# Mutating a minibinder against a YodL-like protein

Our target is a YodL-like protein from Eubacteriales.

Target sequence: MQRIFIDNHDRILYYSNPAGYIAGKEAVVDTMFQTQELERFLQKQSLSIRWEDGVYDRLLLGQRGGRFDPEAPPLKSCRVWQLTRDSPINMRFIPYEALLERFGQPDRKHYETVYDGLVGTNDPEEIYTLFRDPVPGYDGRPIGISDVLELYDADGSEFYYCDRVGFRQIEFAPQQKMDMGL

Starting minibinder: RKFTAEEEAKFDSFEQRLEFLHERLKAAKNSGKNNGSEIKEILKELREAIKEFLKFLREIEKKQ

Here is the predicted structure of the unmutated complex.
């Protein structure tokens, strides 16, 4: 039974609690978790230790660096959508502008969910980075161009098309066309 | 052996309390509303629970 380990997202887990994270050759760890056991573990990993207050709170809210802000918006759930085997072959791995020119707006009927869960951040760039590596519960191709990230809660969803550079917010779920009344 | 029956029961109690609080936090985060005050309260309870758990672990370690 492994009580202390570093997960696939560079988080330091201490008895199933997110105690800290890895930043380069440093372990940034919440001062609350300062124990001999954790210190010995991190030294065996050849990591220097930086003790900071508020790290636990930030990790639980999906914030790594910076000041803890309990008034920040709550974390949303994340779905990853990928084109199905039945989708047109030439839809894959194209930039958003090429998709629009050749096929129109991204259409949910061509997609399936390959992940649905909490990822510890609302930032699409951080989410994309996480899913470049294996993640438990992820049942798809490594994330890439043409994939769609969904960030959702009880009030609704935001969808982001993974473009060649960055992300494009798209409507994806609704059938509603834009009102031509401008 | 390593833990007495009483110590194992305390360990399980701490784990159950932490699991309960984590589920409350997950539910609050998934509500989709700006509920920073509820999340702040849950985080405070989690910190208190963790501090008690770590104190318990240190007490067991001292008996080594």
């Amino acid at each position: 039974m492994q009580r202390i380990f570093i997960d696939n997202h560079d988080r330091i887990l201490y008895y199933s609690n997110p105690a800290g994270y890895i930043a380069g050759k440093e372990a940034v760890v919440d001062t609350m978790f300062q124990t001999q056991e954790l210190e010995r573990f991190l030294q065996k990993q050849s990591l220097s230790i930086r003790w900071e207050d508020g790290v636990y709170d930030r990790l639980l809210l999906g914030q790594r660096g910076g000041r803890f802000d309990p008034e920040a918006p709550p974390l949303k759930s994340c779905r990853v959508w990928q084109l199905t085997r039945d989708s047109p072959i030439n839809m894959r791995f194209i930039p958003y502008e090429a998709l629009l020119e050749r096929f129109g707006q991204p259409d949910r009927k061509h997609y399936e969910t390959v992940y649905d869960g909490l990822v510890g951040t609302n930032d699409p760039e951080e989410i994309y980075t996480l899913f470049r590596d294996p993640v438990p519960g992820y049942d798809g191709r490594p994330i890439g161009i043409s994939d769609v990230l969904e960030l959702y809660d009880a009030d609704g969803s935001e969808f982001y098309y993974c473009d060649r550079v960055g992300f494009r917010q798209i409507e994806f779920a609704p059938q509603q066309k834009m009102d031509m009344g401008l | 052996r390593k833990f007495t029956a009483e110590e194992e029961a305390k360990f399980d109690s701490f784990e159950q309390r932490l699991e309960f609080l984590h589920e409350r936090l997950k539910a609050a985060k998934n509500s989709g509303k700006n509920n920073g005050s509820e999340i702040k309260e849950i985080l405070k309870e989690l910190r208190e629970a963790i501090k008690e758990f770590l104190k318990f672990l240190r007490e067991i370690e001292k008996k080594q």

Every structure and every effect on binding here comes from computation, not from experiment.

## Arg47→Tyr

We begin on the binder's second helix, where Arg47 forms salt bridges with the target's Asp30 and Asp57 and rests against its Met32. Compared with the starting sequence, our working design, the tyrosine mutant shows a predicted loss of affinity. It cannot be placed reliably on the target, plausibly because a neutral ring cannot pair with those carboxylates as arginine does.

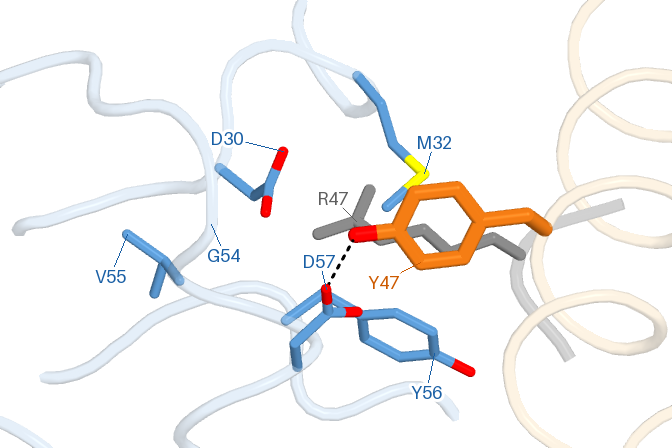
Arg47→Tyr, with the old side chain gray, the new one orange, and target residues, including Asp30, Met32 and Asp57, blue. These views use one predicted model apiece and draw its polar contacts as dashes; some don't hold up in repeat predictions, and the text doesn't count them.

## Phe53→Asp

Further along that helix, Phe53 lies against the target's Tyr15. The computed verdict on aspartate is an impaired binder. No dependable binding geometry emerges, and a small charged group is probably a poor partner for the tyrosine ring.

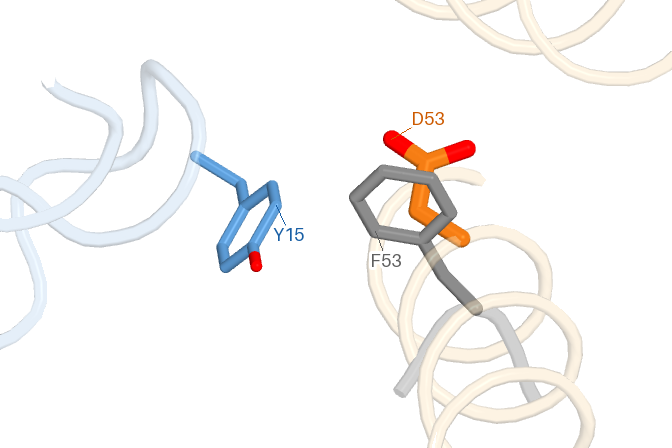
Phe53→Asp beside target Tyr15.

## Arg47→Val

Back at Arg47, valine replaces the side chain that bridges the target's aspartates. The mutation is predicted to weaken binding. We get no trustworthy complex, but valine has neither the reach nor the charge for those bridges.

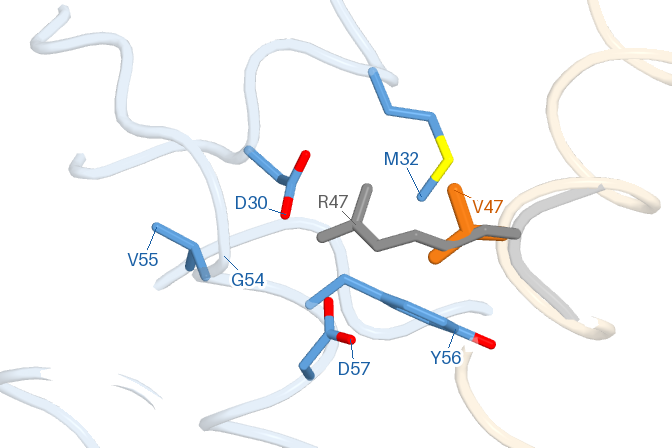
Arg47→Val, overlaid on the earlier pose, near target Asp30, Met32 and Asp57.

## Ala28→Asn + Arg47→Phe

Now we change that same arginine along with Ala28, a first-helix residue with no lasting target contact. Relative to the working design, this mutant loses predicted affinity. Its placement is uncertain and the mutations cannot be separated, though losing arginine's charge would fit all three replacements.

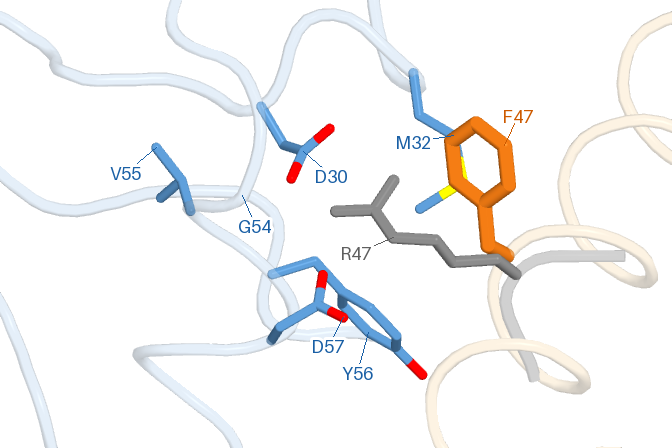
Arg47→Phe, overlaid on the earlier pose, near target Asp30, Met32 and Asp57.

## Leu46→Val

Next door on the second helix, Leu46 touches the target's Tyr56. For valine, the predicted verdict is a poorer binder. The complex is too uncertain to read, but a shorter, branched side chain may reach less well and suit the helix less.

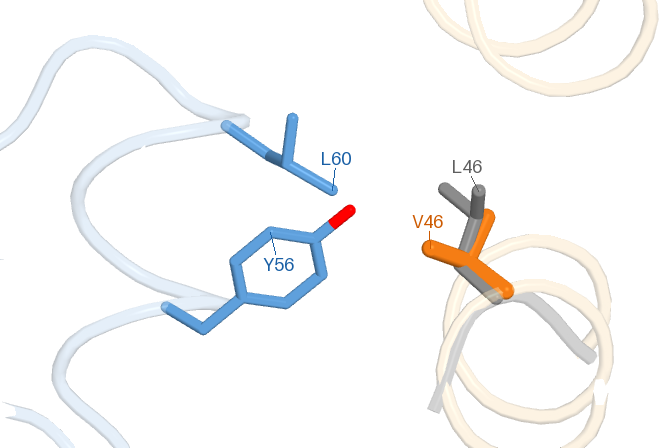
Leu46→Val with target Tyr56 and Leu60.

## Ile50→Glu + Glu59→Met

Both positions are on the second helix: Ile50 nestles among the target's Asn17, Met32, Phe33 and Tyr56, while Glu59 has no regular partner. Together, the mutations leave predicted binding about unchanged. Glu50 keeps those neighbours and hydrogen-bonds to Asn17 and Tyr56, perhaps offsetting the cost of burying a charge. Met59 stays unengaged, and binder Leu46 switches from target Tyr56 to Leu60.

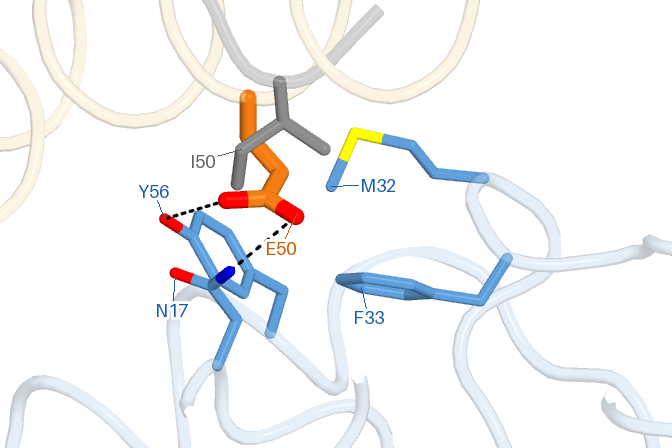
Ile50→Glu among target Asn17, Met32, Phe33 and Tyr56.

## Phe11→Met + Ile50→Thr

Here Ile50, in that same pocket, changes alongside Phe11, which meets the target's Tyr15 from the first helix. Against the working design, computed affinity is essentially level. Met11 still meets Tyr15, while Thr50 touches target Met32 and Phe33 and hydrogen-bonds to Tyr56. Binder Arg58 and Glu61 add hydrogen bonds to the target's backbone, so polar contacts may compensate for reduced packing.

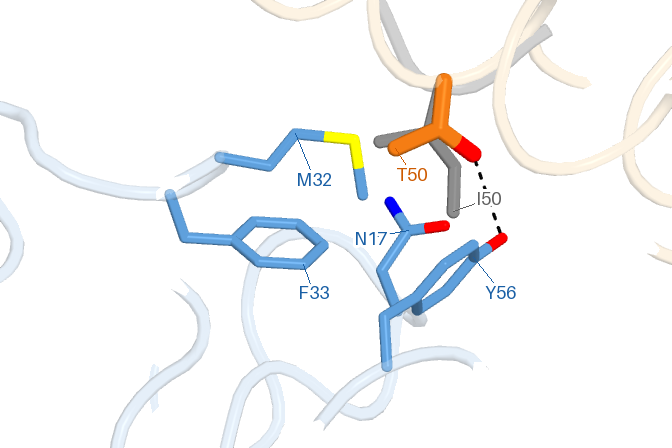
Ile50→Thr among target Asn17, Met32, Phe33 and Tyr56.

## Asn34→Asp

Let's turn to the loop between the binder's helices, where Asn34 just grazes the target's Glu71. The modelled verdict on aspartate is an equivalent binder. Asp34 holds no consistent contact, suggesting that the original one contributes little.

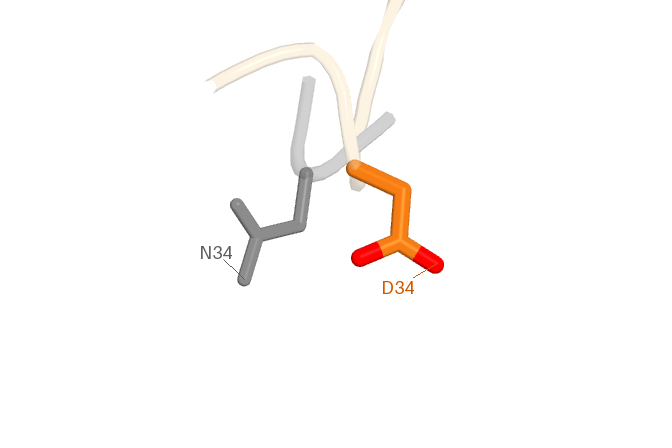
Asn34→Asp, with the old binder overlaid on the new pose and no target residue near enough to draw.

## Ile50→Phe

What about an aromatic ring where Ile50 meets the target's Asn17, Met32, Phe33 and Tyr56? It leaves predicted binding much as it is. Phe50 reaches target Tyr14 but gives up Tyr56, and binder Leu46, Leu54 and Arg58 lose contacts with target Tyr56, Phe33 and Gln34, respectively. Gains and losses may cancel.

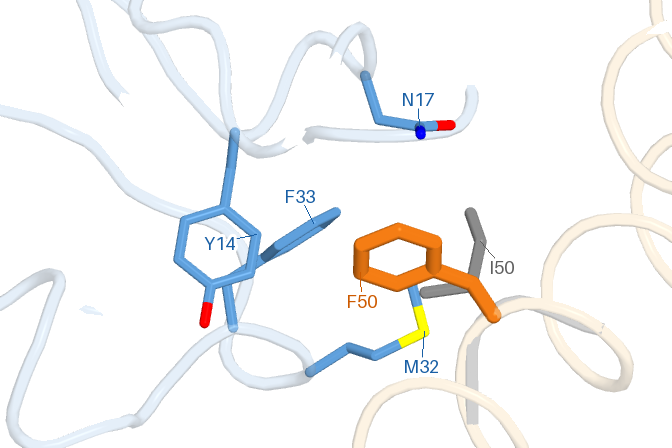
Ile50→Phe with target Tyr14, Asn17, Met32 and Phe33, the old binder overlaid on the new pose.

## Lys26→His

On the first helix, Lys26 has no persistent target partner. Compared with the working design, the histidine mutant shows no real change in predicted affinity. His26 finds no partner either, and binder Arg58 loses its hydrogen bond to the backbone of target Gln34 at little apparent cost.

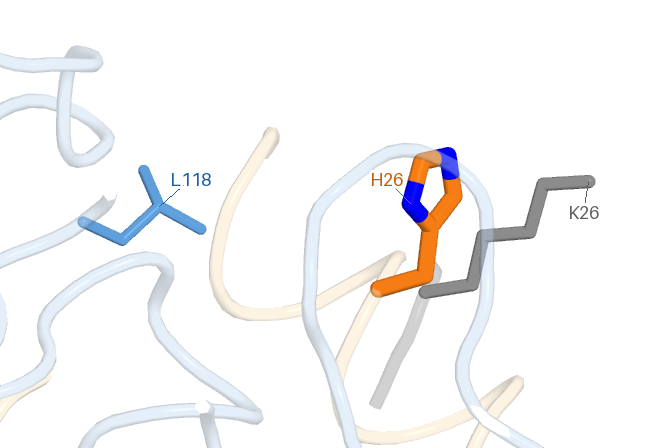
Lys26→His with target Leu118.

## Asn34→Gln + Phe53→His

This pair combines the loop residue that brushes target Glu71 with the ring that leans on target Tyr15. Our computed verdict is a comparable binder. Gln34 now settles against Glu71, while His53 only skims target Tyr15 and Asn17. Histidine may be a milder replacement than aspartate, or the loop contact may mask a loss.

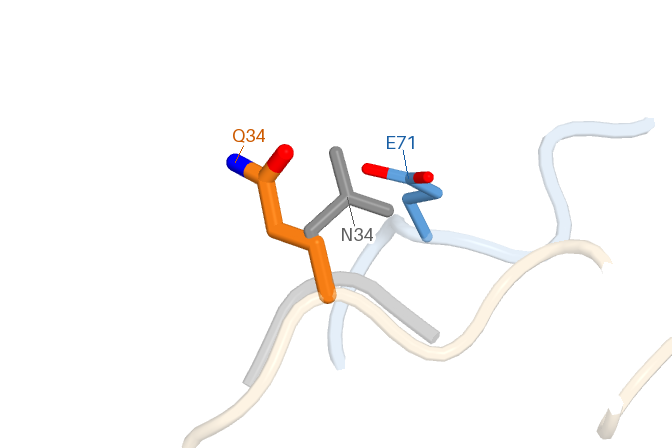
Asn34→Gln beside target Glu71, the old binder overlaid on the new pose.

## Asn35→Tyr

Also in the loop, Asn35 makes no sustained contact with the target. Tyrosine leaves modelled binding roughly the same, probably because it stays unengaged too. Elsewhere, binder Ile39 picks up target Leu61, and binder Arg58 releases target Gln34.

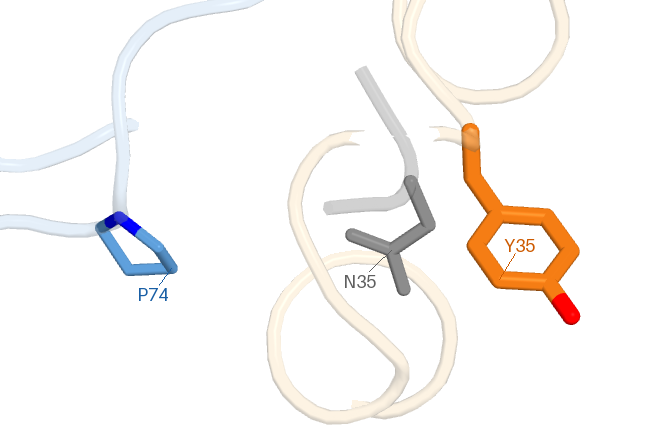
Asn35→Tyr with target Pro74.

## Arg1→Leu + Phe11→Leu

Still working from the starting sequence, we change Arg1, unpartnered at the binder's tip, and Phe11, which touches target Tyr15. This mutant shows a large gain in predicted affinity and becomes the working design.

The binder shifts on the target. Leu1 lies against target Glu37, and Leu11 keeps Tyr15. Binder Phe3 now packs against the target's Arg3 and Tyr15, and binder Glu8 forms a salt bridge with that arginine. In exchange, binder Lys29, Leu46 and Arg47 let go of target Leu60, Tyr56 and Asp30, respectively. Recruiting the binder's N-terminal end likely explains the gain, but we cannot credit either mutation alone.

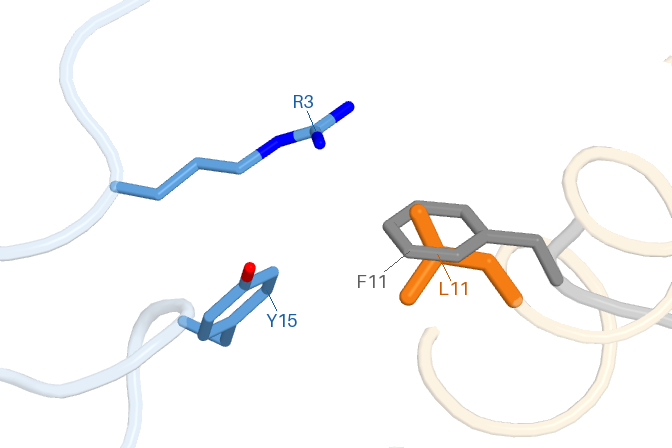
Phe11→Leu with target Arg3 and Tyr15.

## Lys26→Arg + Lys29→Met

In this new working design's first helix, Lys26 remains free and Lys29 rests on the target's Leu61. The mutations leave predicted binding about where it stands. Arg26 is also free and Met29 keeps Leu61, suggesting that a long nonpolar stretch suffices there. Binder His22 gains a hydrogen bond to target Tyr56, without evident benefit.

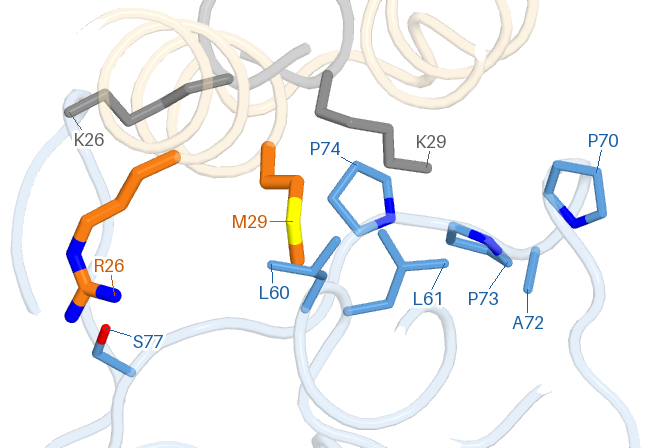
Lys26→Arg + Lys29→Met near target residues including Leu60, Leu61 and Pro70.

## Ile50→Met

We return to Ile50, still surrounded by the target's Asn17, Met32, Phe33 and Tyr56. The predicted verdict on methionine is an improved binder, and we carry it forward. Met50 has the same neighbours, while binder Lys29 regains its hydrogen bond to the backbone of target Leu60 and binder Arg47 settles on target Met32. A flexible, uncharged chain may fit better here, although the other replacements were made before the binder shifted.

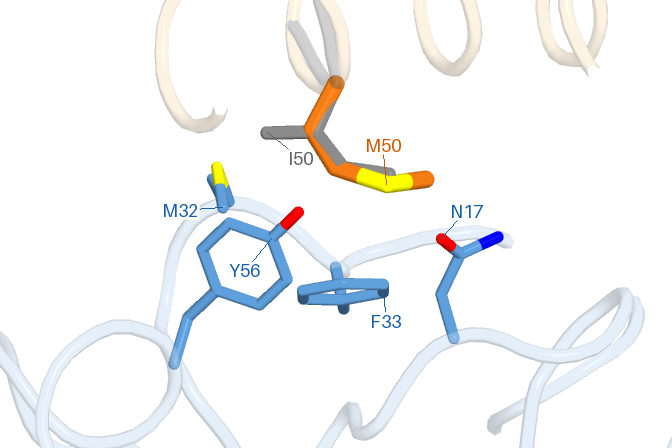
Ile50→Met among target Asn17, Met32, Phe33 and Tyr56, the old binder overlaid on the new pose.

## Leu54→Phe

One helical turn along, Leu54 sits against the target's Tyr14, Met32 and Phe33. Compared with the working design, the phenylalanine mutant shows a large loss of predicted affinity. Phe54 keeps those partners and adds target Thr35, but binder Lys51 and Arg58 lose their hold on Met32. Binder Leu46 leaves target Leu60, and both it and Arg47 now touch target Tyr56. The larger ring probably nudges the helix out of its fit.

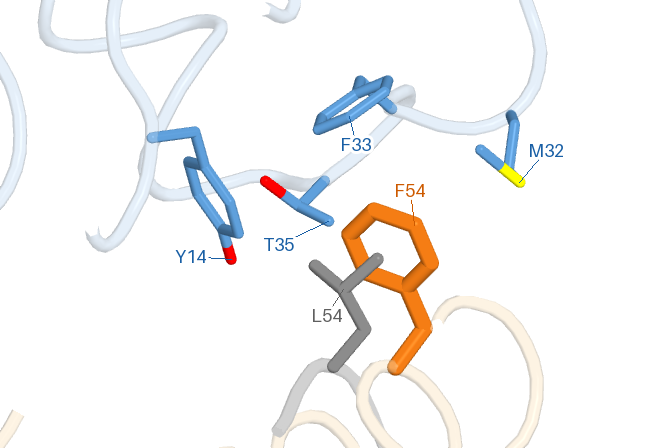
Leu54→Phe with target Tyr14, Met32, Phe33 and Thr35.

## What this target wants from a binder

The best design carries Arg1→Leu + Phe11→Leu + Ile50→Met. Its interface is modelled with confidence, and it is predicted to bind far better than the start.

Final sequence: LKFTAEEEAKLDSFEQRLEFLHERLKAAKNSGKNNGSEIKEILKELREAMKEFLKFLREIEKKQ

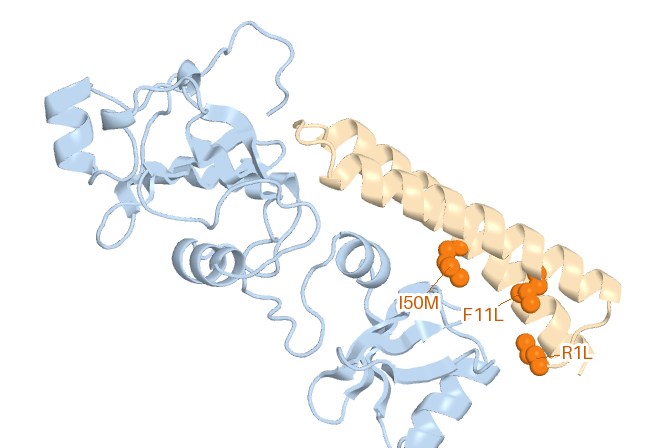
The whole final complex, target pale blue and binder pale orange, with side chains that differ from the start as orange spheres.

The predictions favor a largely nonpolar face on the binder's second helix. Leu43 and Leu46 cover the target's Leu60, Phe53 and Leu57 meet its Tyr15, and Met50 and Leu54 fit against its Met32 and Phe33. Position 50 tolerates varied chemistry, though only methionine brings a gain. Around that face, Arg47 supplies a positive charge for target Asp57, while binder Lys29, Arg58 and Glu61 hydrogen-bond to the target's backbone.

They also favor leucines together at binder positions 1 and 11, with Phe3 and Glu8 engaging the target's Arg3. The mutations tried at binder positions 26, 29, 34 and 35 make little difference. What the predictions tell us to avoid is replacing Arg47 with a nonpolar or aromatic residue, shortening Leu46 to valine, putting aspartate at 53, or enlarging Leu54 to phenylalanine.